# A nanobody against a bacterial DUF1905 domain-containing protein

Target sequence: MKLIEWEVSEDSYQEQIIIPKEIRDLAGEEGISTEVKQKTAVEILNLNTGESYSGRLAITGTNQLYLPVEIQKMLKGSGQIRIRLL

Starting nanobody, numbered sequentially rather than by an antibody scheme: QVQLVESGGGLVQAGGSLRLACIASGRTSSINIMAWFRQAPGKEREFVAAIDLRDGSTYYGESVKGRFTISRDNAKNTVYLQMNRLKPEDTAVYFCAAIEIPPGGEGIRRPYTFWGQGTQVTVSS

A model of the two together, with the target as the first chain:
Amino acid sequence: MKLIEWEVSEDSYQEQIIIPKEIRDLAGEEGISTEVKQKTAVEILNLNTGESYSGRLAITGTNQLYLPVEIQKMLKGSGQIRIRLL
Amino acid sequence: QVQLVESGGGLVQAGGSLRLACIASGRTSSINIMAWFRQAPGKEREFVAAIDLRDGSTYYGESVKGRFTISRDNAKNTVYLQMNRLKPEDTAVYFCAAIEIPPGGEGIRRPYTFWGQGTQVTVSS
Repeated sequence: MKLIEWEVSEDSYQEQIIIPKEIRDLAGEEGISTEVKQKTAVEILNLNTGESYSGRLAITGTNQLYLPVEIQKMLKGSGQIRIRLL
Repeated sequence: QVQLVESGGGLVQAGGSLRLACIASGRTSSINIMAWFRQAPGKEREFVAAIDLRDGSTYYGESVKGRFTISRDNAKNTVYLQMNRLKPEDTAVYFCAAIEIPPGGEGIRRPYTFWGQGTQVTVSS
């Protein structure tokens, strides 16, 4: 099974993170739905701090993961964030 | 308890290469991520590279991508940082760090818990 992951290196808070087209295509090949309103299993790792999150997040109608405020705080500041769909 | 010990630092001319090693000892079976950071005098600590020991995935800071390579030797509980085409700007103390992923369900987990003492890398022009 191929790893379905990407990085976000934005230096800002985000309520939602775009799931790139190439990632949505790969997820489909691996049988993982990225349709709107799905709860999808994710692992998020802040490479700079080592904080991580495991859980299920909603997907919005604009192909984005919705981030609860606690997750947004993990992304605060300059850092490289790795996101995996599980 | 995990101990991390760095080695391989030193003085090298610009354009040269150096290989750092980080040896983990103690209760290492729960270590899932190992990483390299660096800190130059008067600057904030900077992420350099990381490796996910579960599947071998590697990640790099933008300033070193294409020049540095992180790798592992699981038999020796060792992670390496191969540094090529070194620049004076790479001069720093380099630290090894590790994340232990605790058992459990969903939620936010702890940051880098274990750190080495660091090894000095000096790149002369």

Every structure and binding outcome described here is a computational prediction, with none measured.

## The CDR2 loop

Q: The binder's Asp52 forms salt bridges with target Arg82 and Arg84 and lies near Glu43. Its Asp55 pairs with target Arg84 and touches Leu3. Does changing Asp52 to Tyr and Asp55 to Tyr compromise predicted binding?

A: Yes, severely, and the starting sequence remains the working design. No reliable complex is predicted. Trading acids for bulky neutral rings beside the arginines may cost both charge pairing and fit, though neither replacement can be blamed individually.

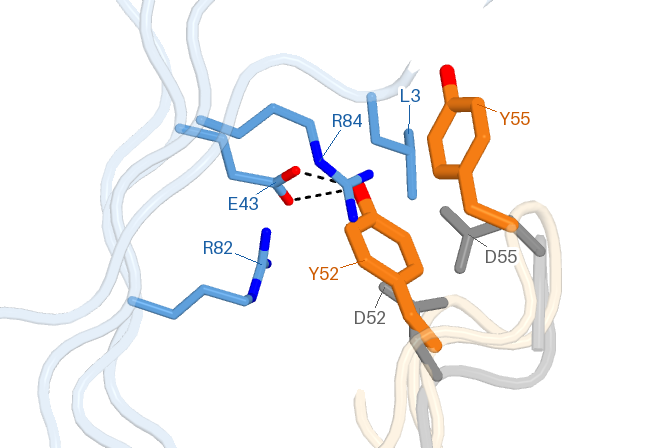
Asp52 to Tyr and Asp55 to Tyr near target Leu3, Glu43, Arg82 and Arg84, with old side chains gray, new ones orange and target residues blue. Each close-up shows one of several predicted models, with close polar atoms joined by dashes; the discussion ignores those that don't recur across predictions.

Q: Binder Tyr59 hydrogen-bonds to target Glu5, Arg82 and Arg84 and rests against Glu5, Leu47 and Arg82. What is the predicted consequence of Tyr59 to Lys for target engagement?

A: Probably much weaker engagement, so Tyr59 stays. The variant has no dependable placement. Lysine could pair with the target's Glu5, but it lacks the flat ring and would bring positive charge toward the arginines.

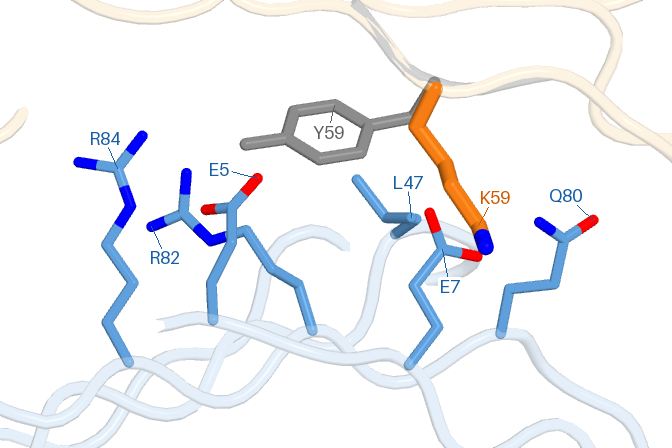
Tyr59 to Lys, laid onto the earlier pose, near target Glu5, Leu47, Arg82 and Arg84.

Q: Binder Ser57 hydrogen-bonds to target Arg84, as does Tyr59. Is the computed effect of Ser57 to Lys with Tyr59 to Asn on affinity positive, negative or null?

A: Strongly negative, and both are discarded. The binding mode becomes uncertain. Asparagine probably cannot match tyrosine's reach, and lysine may repel target Arg84, but their effects are not separated.

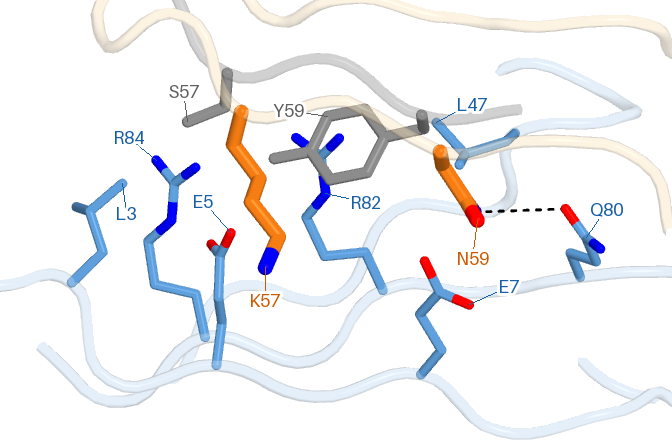
Ser57 to Lys and Tyr59 to Asn near target Glu5, Leu47, Arg82 and Arg84.

## CDR2 and the middle of CDR3

Q: Binder Asp52 sits between the target's arginines and its like-charged Glu43, while binder Glu106 lies against target Ser54 and Gly55. Does Asp52 to Gln with Glu106 to Thr compromise predicted binding relative to the working design?

A: No, it is an improvement and becomes the working design. Gln52 hydrogen-bonds to target Arg82, Thr106 touches target Tyr53 and Gly55, and binder Tyr59 now reaches target Glu7. Binder Arg54 loses its salt bridge to target Glu43 but also its unfavorable closeness to Arg82 and Arg84. Less like-charge repulsion may explain the gain, although the credit belongs to the pair.

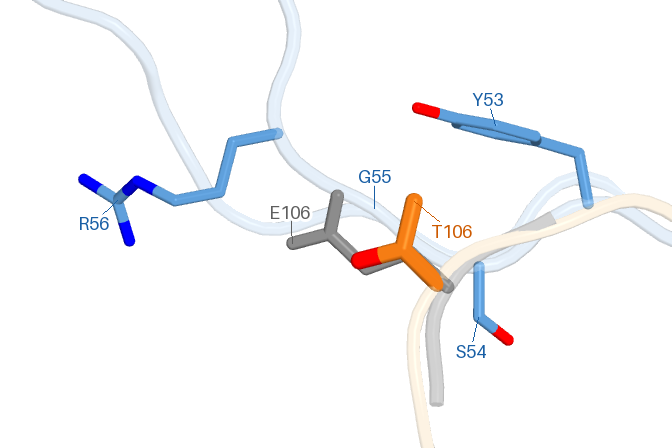
Glu106 to Thr near target Tyr53, Ser54, Gly55 and Arg56.

Q: Binder Ala50 only grazes target Leu47, and binder Gly107 makes a backbone-to-backbone hydrogen bond with target Ser54. Predict the consequence of Ala50 to Pro with Gly107 to Asp.

A: Probably far weaker engagement, so neither is kept. The binder shifts, with Pro50 meeting target Leu45 and Asp107 hydrogen-bonding to target Tyr53 and the Arg56 backbone. Despite these and other new contacts, the Ser54 backbone bond disappears, as do the links from binder Phe37, Phe47 and Tyr59 to target Asn48, Gln80 and Glu5, respectively. Either replacement could strain the backbone, since proline restricts it and glycine allows unusual bends.

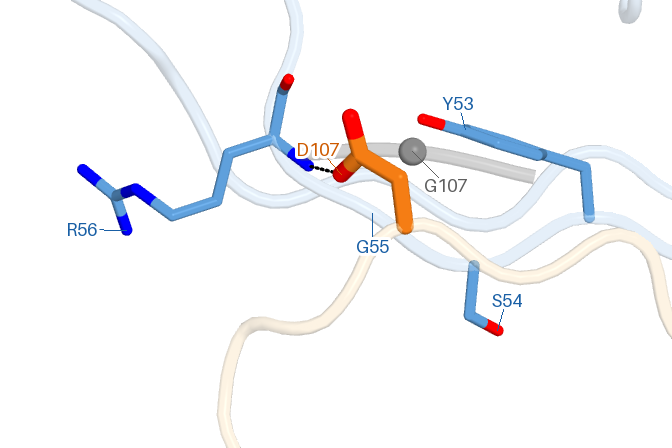
Gly107 to Asp near target Tyr53, Ser54, Gly55 and Arg56, with the old binder laid onto the new pose.

Q: Binder Tyr59 now lies against target Glu5, Glu7, Leu47 and Arg82, with its hydrogen bonds intact. Is the modelled effect of Tyr59 to Trp on affinity positive, negative or null?

A: Negative by a wide margin, and it is dropped. No convincing complex emerges. An aromatic ring alone seems insufficient, perhaps because tryptophan is wider and lacks a hydroxyl that can both donate and accept hydrogen bonds.

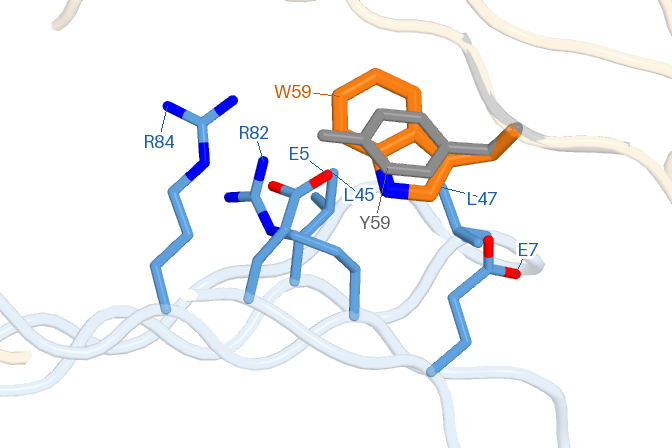
Tyr59 to Trp, laid onto the earlier pose, near target Glu5, Glu7, Leu47, Arg82 and Arg84.

Q: Given that binder Tyr59 touches both acidic and basic target residues, does Tyr59 to Arg compromise predicted binding?

A: Yes, badly, so tyrosine remains. The variant cannot be placed reliably. Arginine might suit the target's glutamates but would face Arg82 and Arg84. Taken together, the replacements here suggest that the site needs tyrosine's particular combination of neutral ring and hydroxyl.

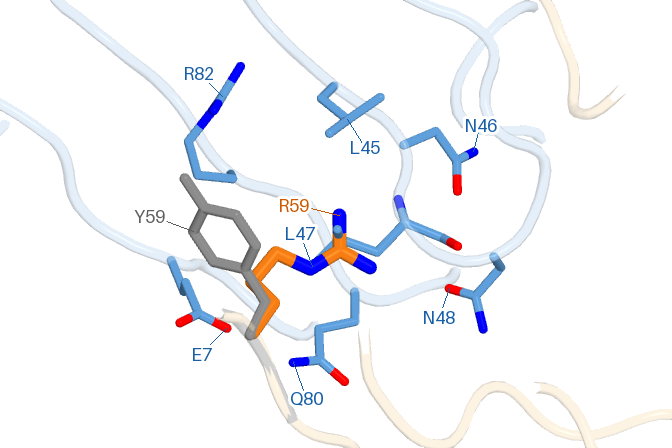
Tyr59 to Arg, laid onto the earlier pose, near target Glu7, Leu47, Gln80 and Arg82.

## The two ends of CDR3

Q: Binder Ile99 touches target Gly50. Predict the consequence of Ile99 to Trp for target engagement.

A: Probably stronger engagement, and this candidate becomes the working design. Trp99 spreads across target Leu47, Asn48, Thr49 and Gly50, while binder Arg110 and Pro111 gain contact with target Glu51 and Gly50, respectively. The broad ring likely covers loop surface that isoleucine cannot reach. That apparently outweighs some losses, including binder Tyr112's hydrogen bond to the target's Leu47 backbone.

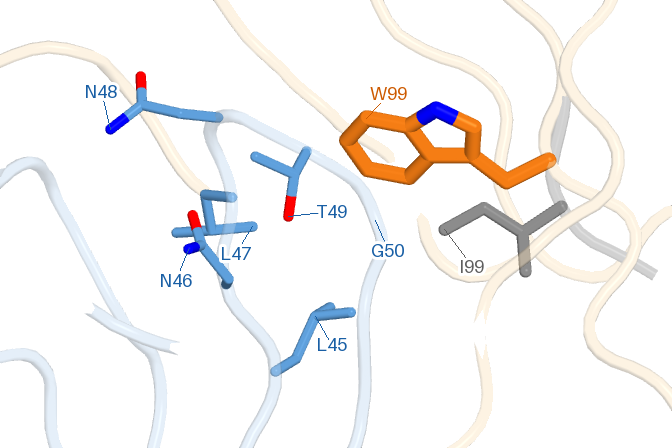
Ile99 to Trp beside target Leu47, Asn48, Thr49 and Gly50.

Q: Binder Pro111 rests against target Gly50 and Glu51. Is the predicted effect of Pro111 to Asp on affinity positive, negative or null?

A: Sharply negative, so proline stays. The prediction settles on no trustworthy arrangement. Aspartate would put negative charge beside target Glu51, and losing proline may also loosen CDR3.

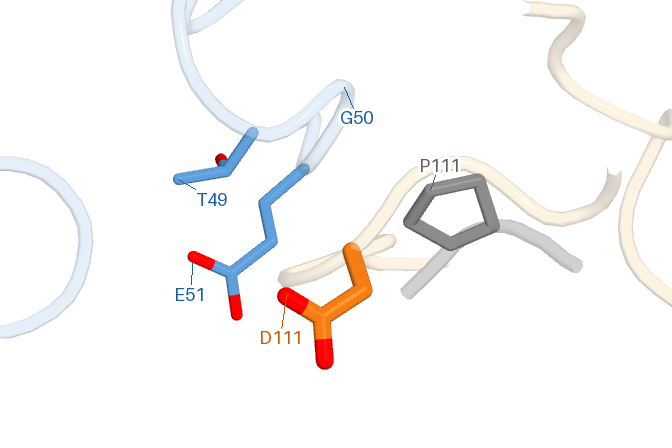
Pro111 to Asp, laid onto the earlier pose, near target Thr49, Gly50 and Glu51.

Q: Binder Trp99 covers target Leu47 through Gly50, and binder Pro111 meets Gly50 and Glu51. Does Trp99 to Tyr with Pro111 to Thr compromise modelled binding?

A: Yes, greatly, and the working design is unchanged. There is no credible complex to inspect. Threonine is neutral, so charge repulsion cannot explain this result. The smaller ring, the loss of proline's rigidity or both may be responsible.

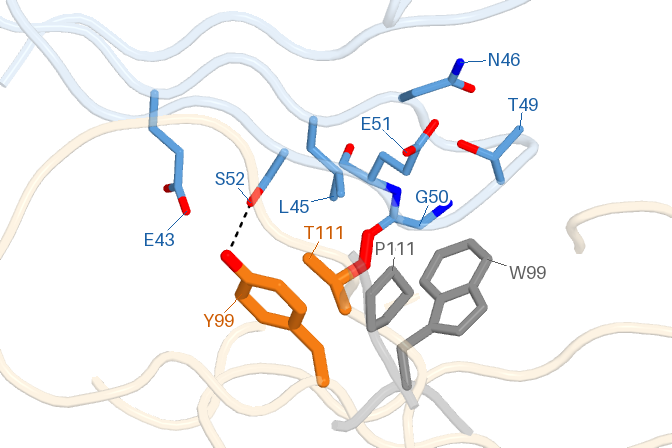
Trp99 to Tyr and Pro111 to Thr near target Leu45, Thr49, Gly50 and Glu51.

## Along CDR3

Q: Binder Thr106 touches target Gly55, and binder Arg110 lies against target Glu51, forming a salt bridge. Predict the consequence of Thr106 to Glu with Arg110 to Lys.

A: Probably no real change in engagement, and the working design stands. Glu106 touches target Ser54 and Gly55, and Lys110 keeps contact with target Glu51 without the salt bridge. Binder Arg54 regains its bridge to target Glu43. Neither threonine nor arginine appears essential, though opposing effects could cancel.

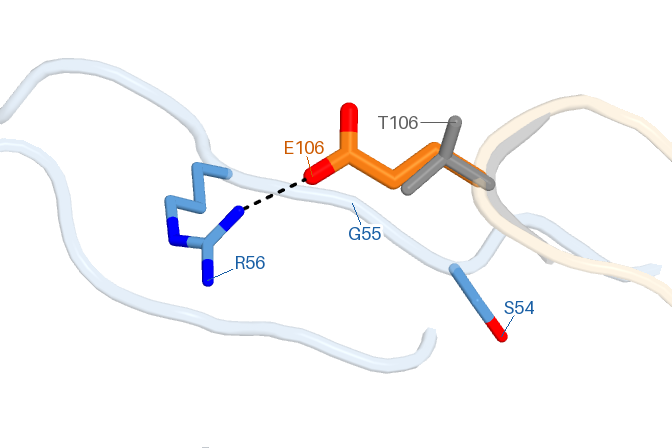
Thr106 to Glu near target Ser54, Gly55 and Arg56.

Q: With binder Trp99 spanning target Leu47 through Gly50, is the computed effect of Trp99 to Ser on affinity positive, negative or null?

A: Heavily negative, so tryptophan is retained. Ser99 only brushes target Gly50, and binder Ile108 and Arg110 lose their packing against target Glu70 and Glu51, respectively. Binder Tyr112 recovers its bond to the target's Leu47 backbone, but that seems a poor substitute for the ring's coverage.

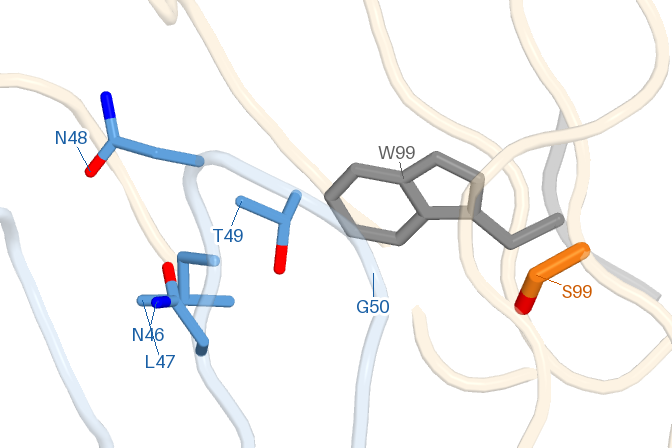
Trp99 to Ser beside target Leu47, Asn48, Thr49 and Gly50.

Q: Binder Gln52 hydrogen-bonds to target Arg82, while Trp99 lies over the target's Leu47 loop. Does Gln52 to Tyr with Trp99 to Thr compromise predicted binding?

A: Yes, substantially, and neither is carried forward. Tyr52 hydrogen-bonds to target Glu43 and leans on Arg84, while Thr99 reaches only target Gly50. Binder Tyr112 gains loop contacts, but Arg110 and Pro111 lose some of their packing. The resemblance to the serine candidate points toward position 99, without clearing Tyr52.

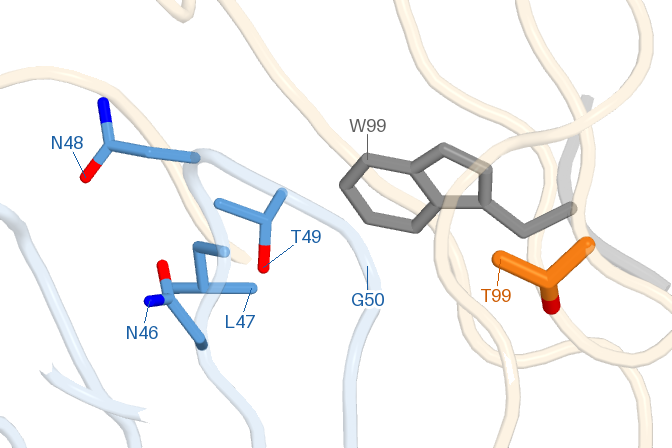
Trp99 to Thr beside target Leu47, Asn48, Thr49 and Gly50.

Q: Binder Trp99 contacts target Leu47 through Gly50, and binder Gly107 bonds to the backbone of target Ser54. Predict the consequence of Trp99 to Tyr with Gly107 to Arg.

A: Probably much weaker engagement, and the pair is set aside. The binder's position is unresolved. Tyrosine may cover too little of the loop, or arginine may disturb the backbone pairing. Both candidates containing Tyr99 carry another replacement, so its own effect is unknown.

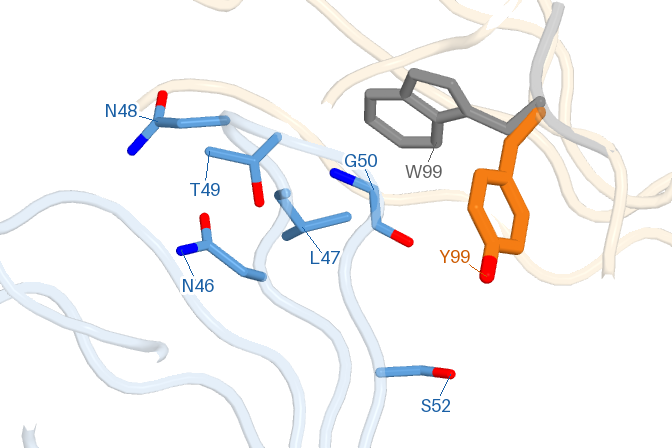
Trp99 to Tyr, laid onto the earlier pose, beside target Leu47, Asn48, Thr49 and Gly50.

Q: Binder Gly107 meets target Ser54 through its backbone. Is the predicted effect of Gly107 to Leu alone on affinity positive, negative or null?

A: Very negative, so glycine stays. No well-defined complex is predicted. Acidic, basic and hydrophobic side chains all appear here in poorly faring candidates, and this one isolates the position. Glycine's small size or backbone freedom probably lets CDR3 lie against the target strand.

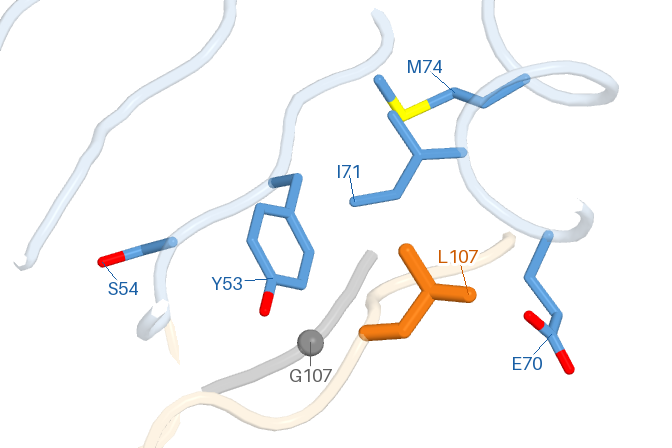
Gly107 to Leu near target Tyr53, Ser54, Glu70, Ile71 and Met74.

## CDR1 and CDR2

Q: Binder Ile33 touches target Leu45, and binder Ser57 hydrogen-bonds to target Arg84. Does Ile33 to Phe with Ser57 to Gln compromise modelled binding?

A: No, it roughly matches the working design, which is kept. Phe33 still meets target Leu45, while Gln57 hydrogen-bonds to target Glu5 and touches Leu3. Preserving a hydrophobic contact and swapping polar partners appears to be an even trade.

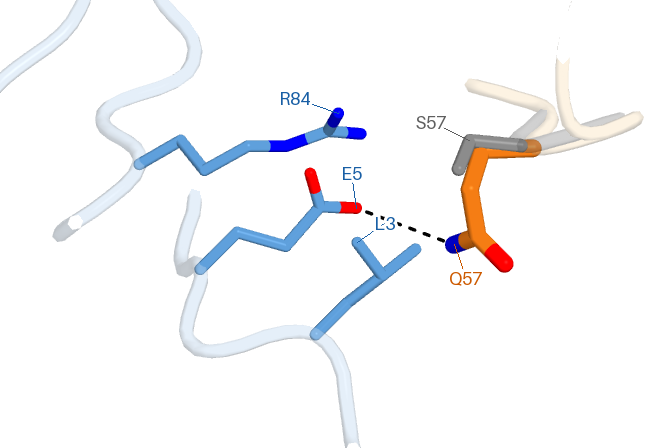
Ser57 to Gln near target Leu3, Glu5 and Arg84.

## What the target wants

The best design carries Asp52 to Gln, Ile99 to Trp and Glu106 to Thr. It is predicted to bind far better than the starting nanobody, with a confidently modelled interface.

Final sequence: QVQLVESGGGLVQAGGSLRLACIASGRTSSINIMAWFRQAPGKEREFVAAIQLRDGSTYYGESVKGRFTISRDNAKNTVYLQMNRLKPEDTAVYFCAAWEIPPGGTGIRRPYTFWGQGTQVTVSS

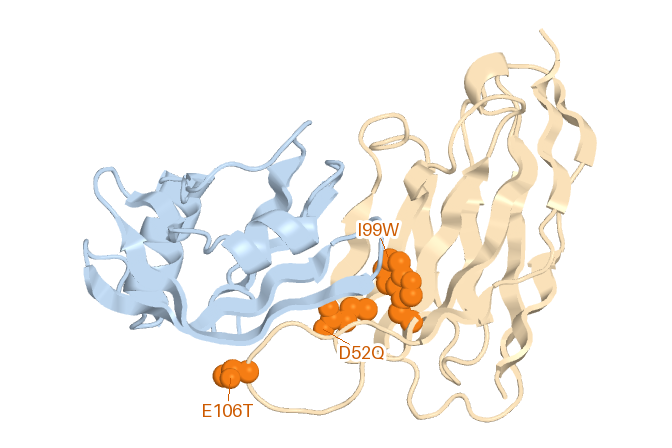
The whole final complex, with the target pale blue, the binder pale orange and side chains that differ from the start as orange spheres.

At the target's charged patch of Glu5, Glu7, Arg82 and Arg84, the predictions favor tyrosine at binder position 59. It is supported by a neutral Gln52, which arrives together with Thr106, and by Asp55 pairing with target Arg84. Over the target's Leu47 to Gly50 loop, they favor tryptophan's broad ring at binder position 99, with Pro111 nearby.

Along the target's Ser52 to Ser54 strand, they favor backbone pairing through binder Gly107 and Arg109. Binder Ile108 supplies hydrophobic contact with target Tyr53 and Met74, and framework Phe37, Phe47 and Tyr60 also touch the target, though of these residues only Gly107 is tested. Binder positions 33, 57, 106 and 110 seem more forgiving, at least in the pairs tried.

The predictions argue against replacing the binder's Tyr59, Gly107 or Pro111, against small polar residues at position 99, and against putting tyrosines at both 52 and 55.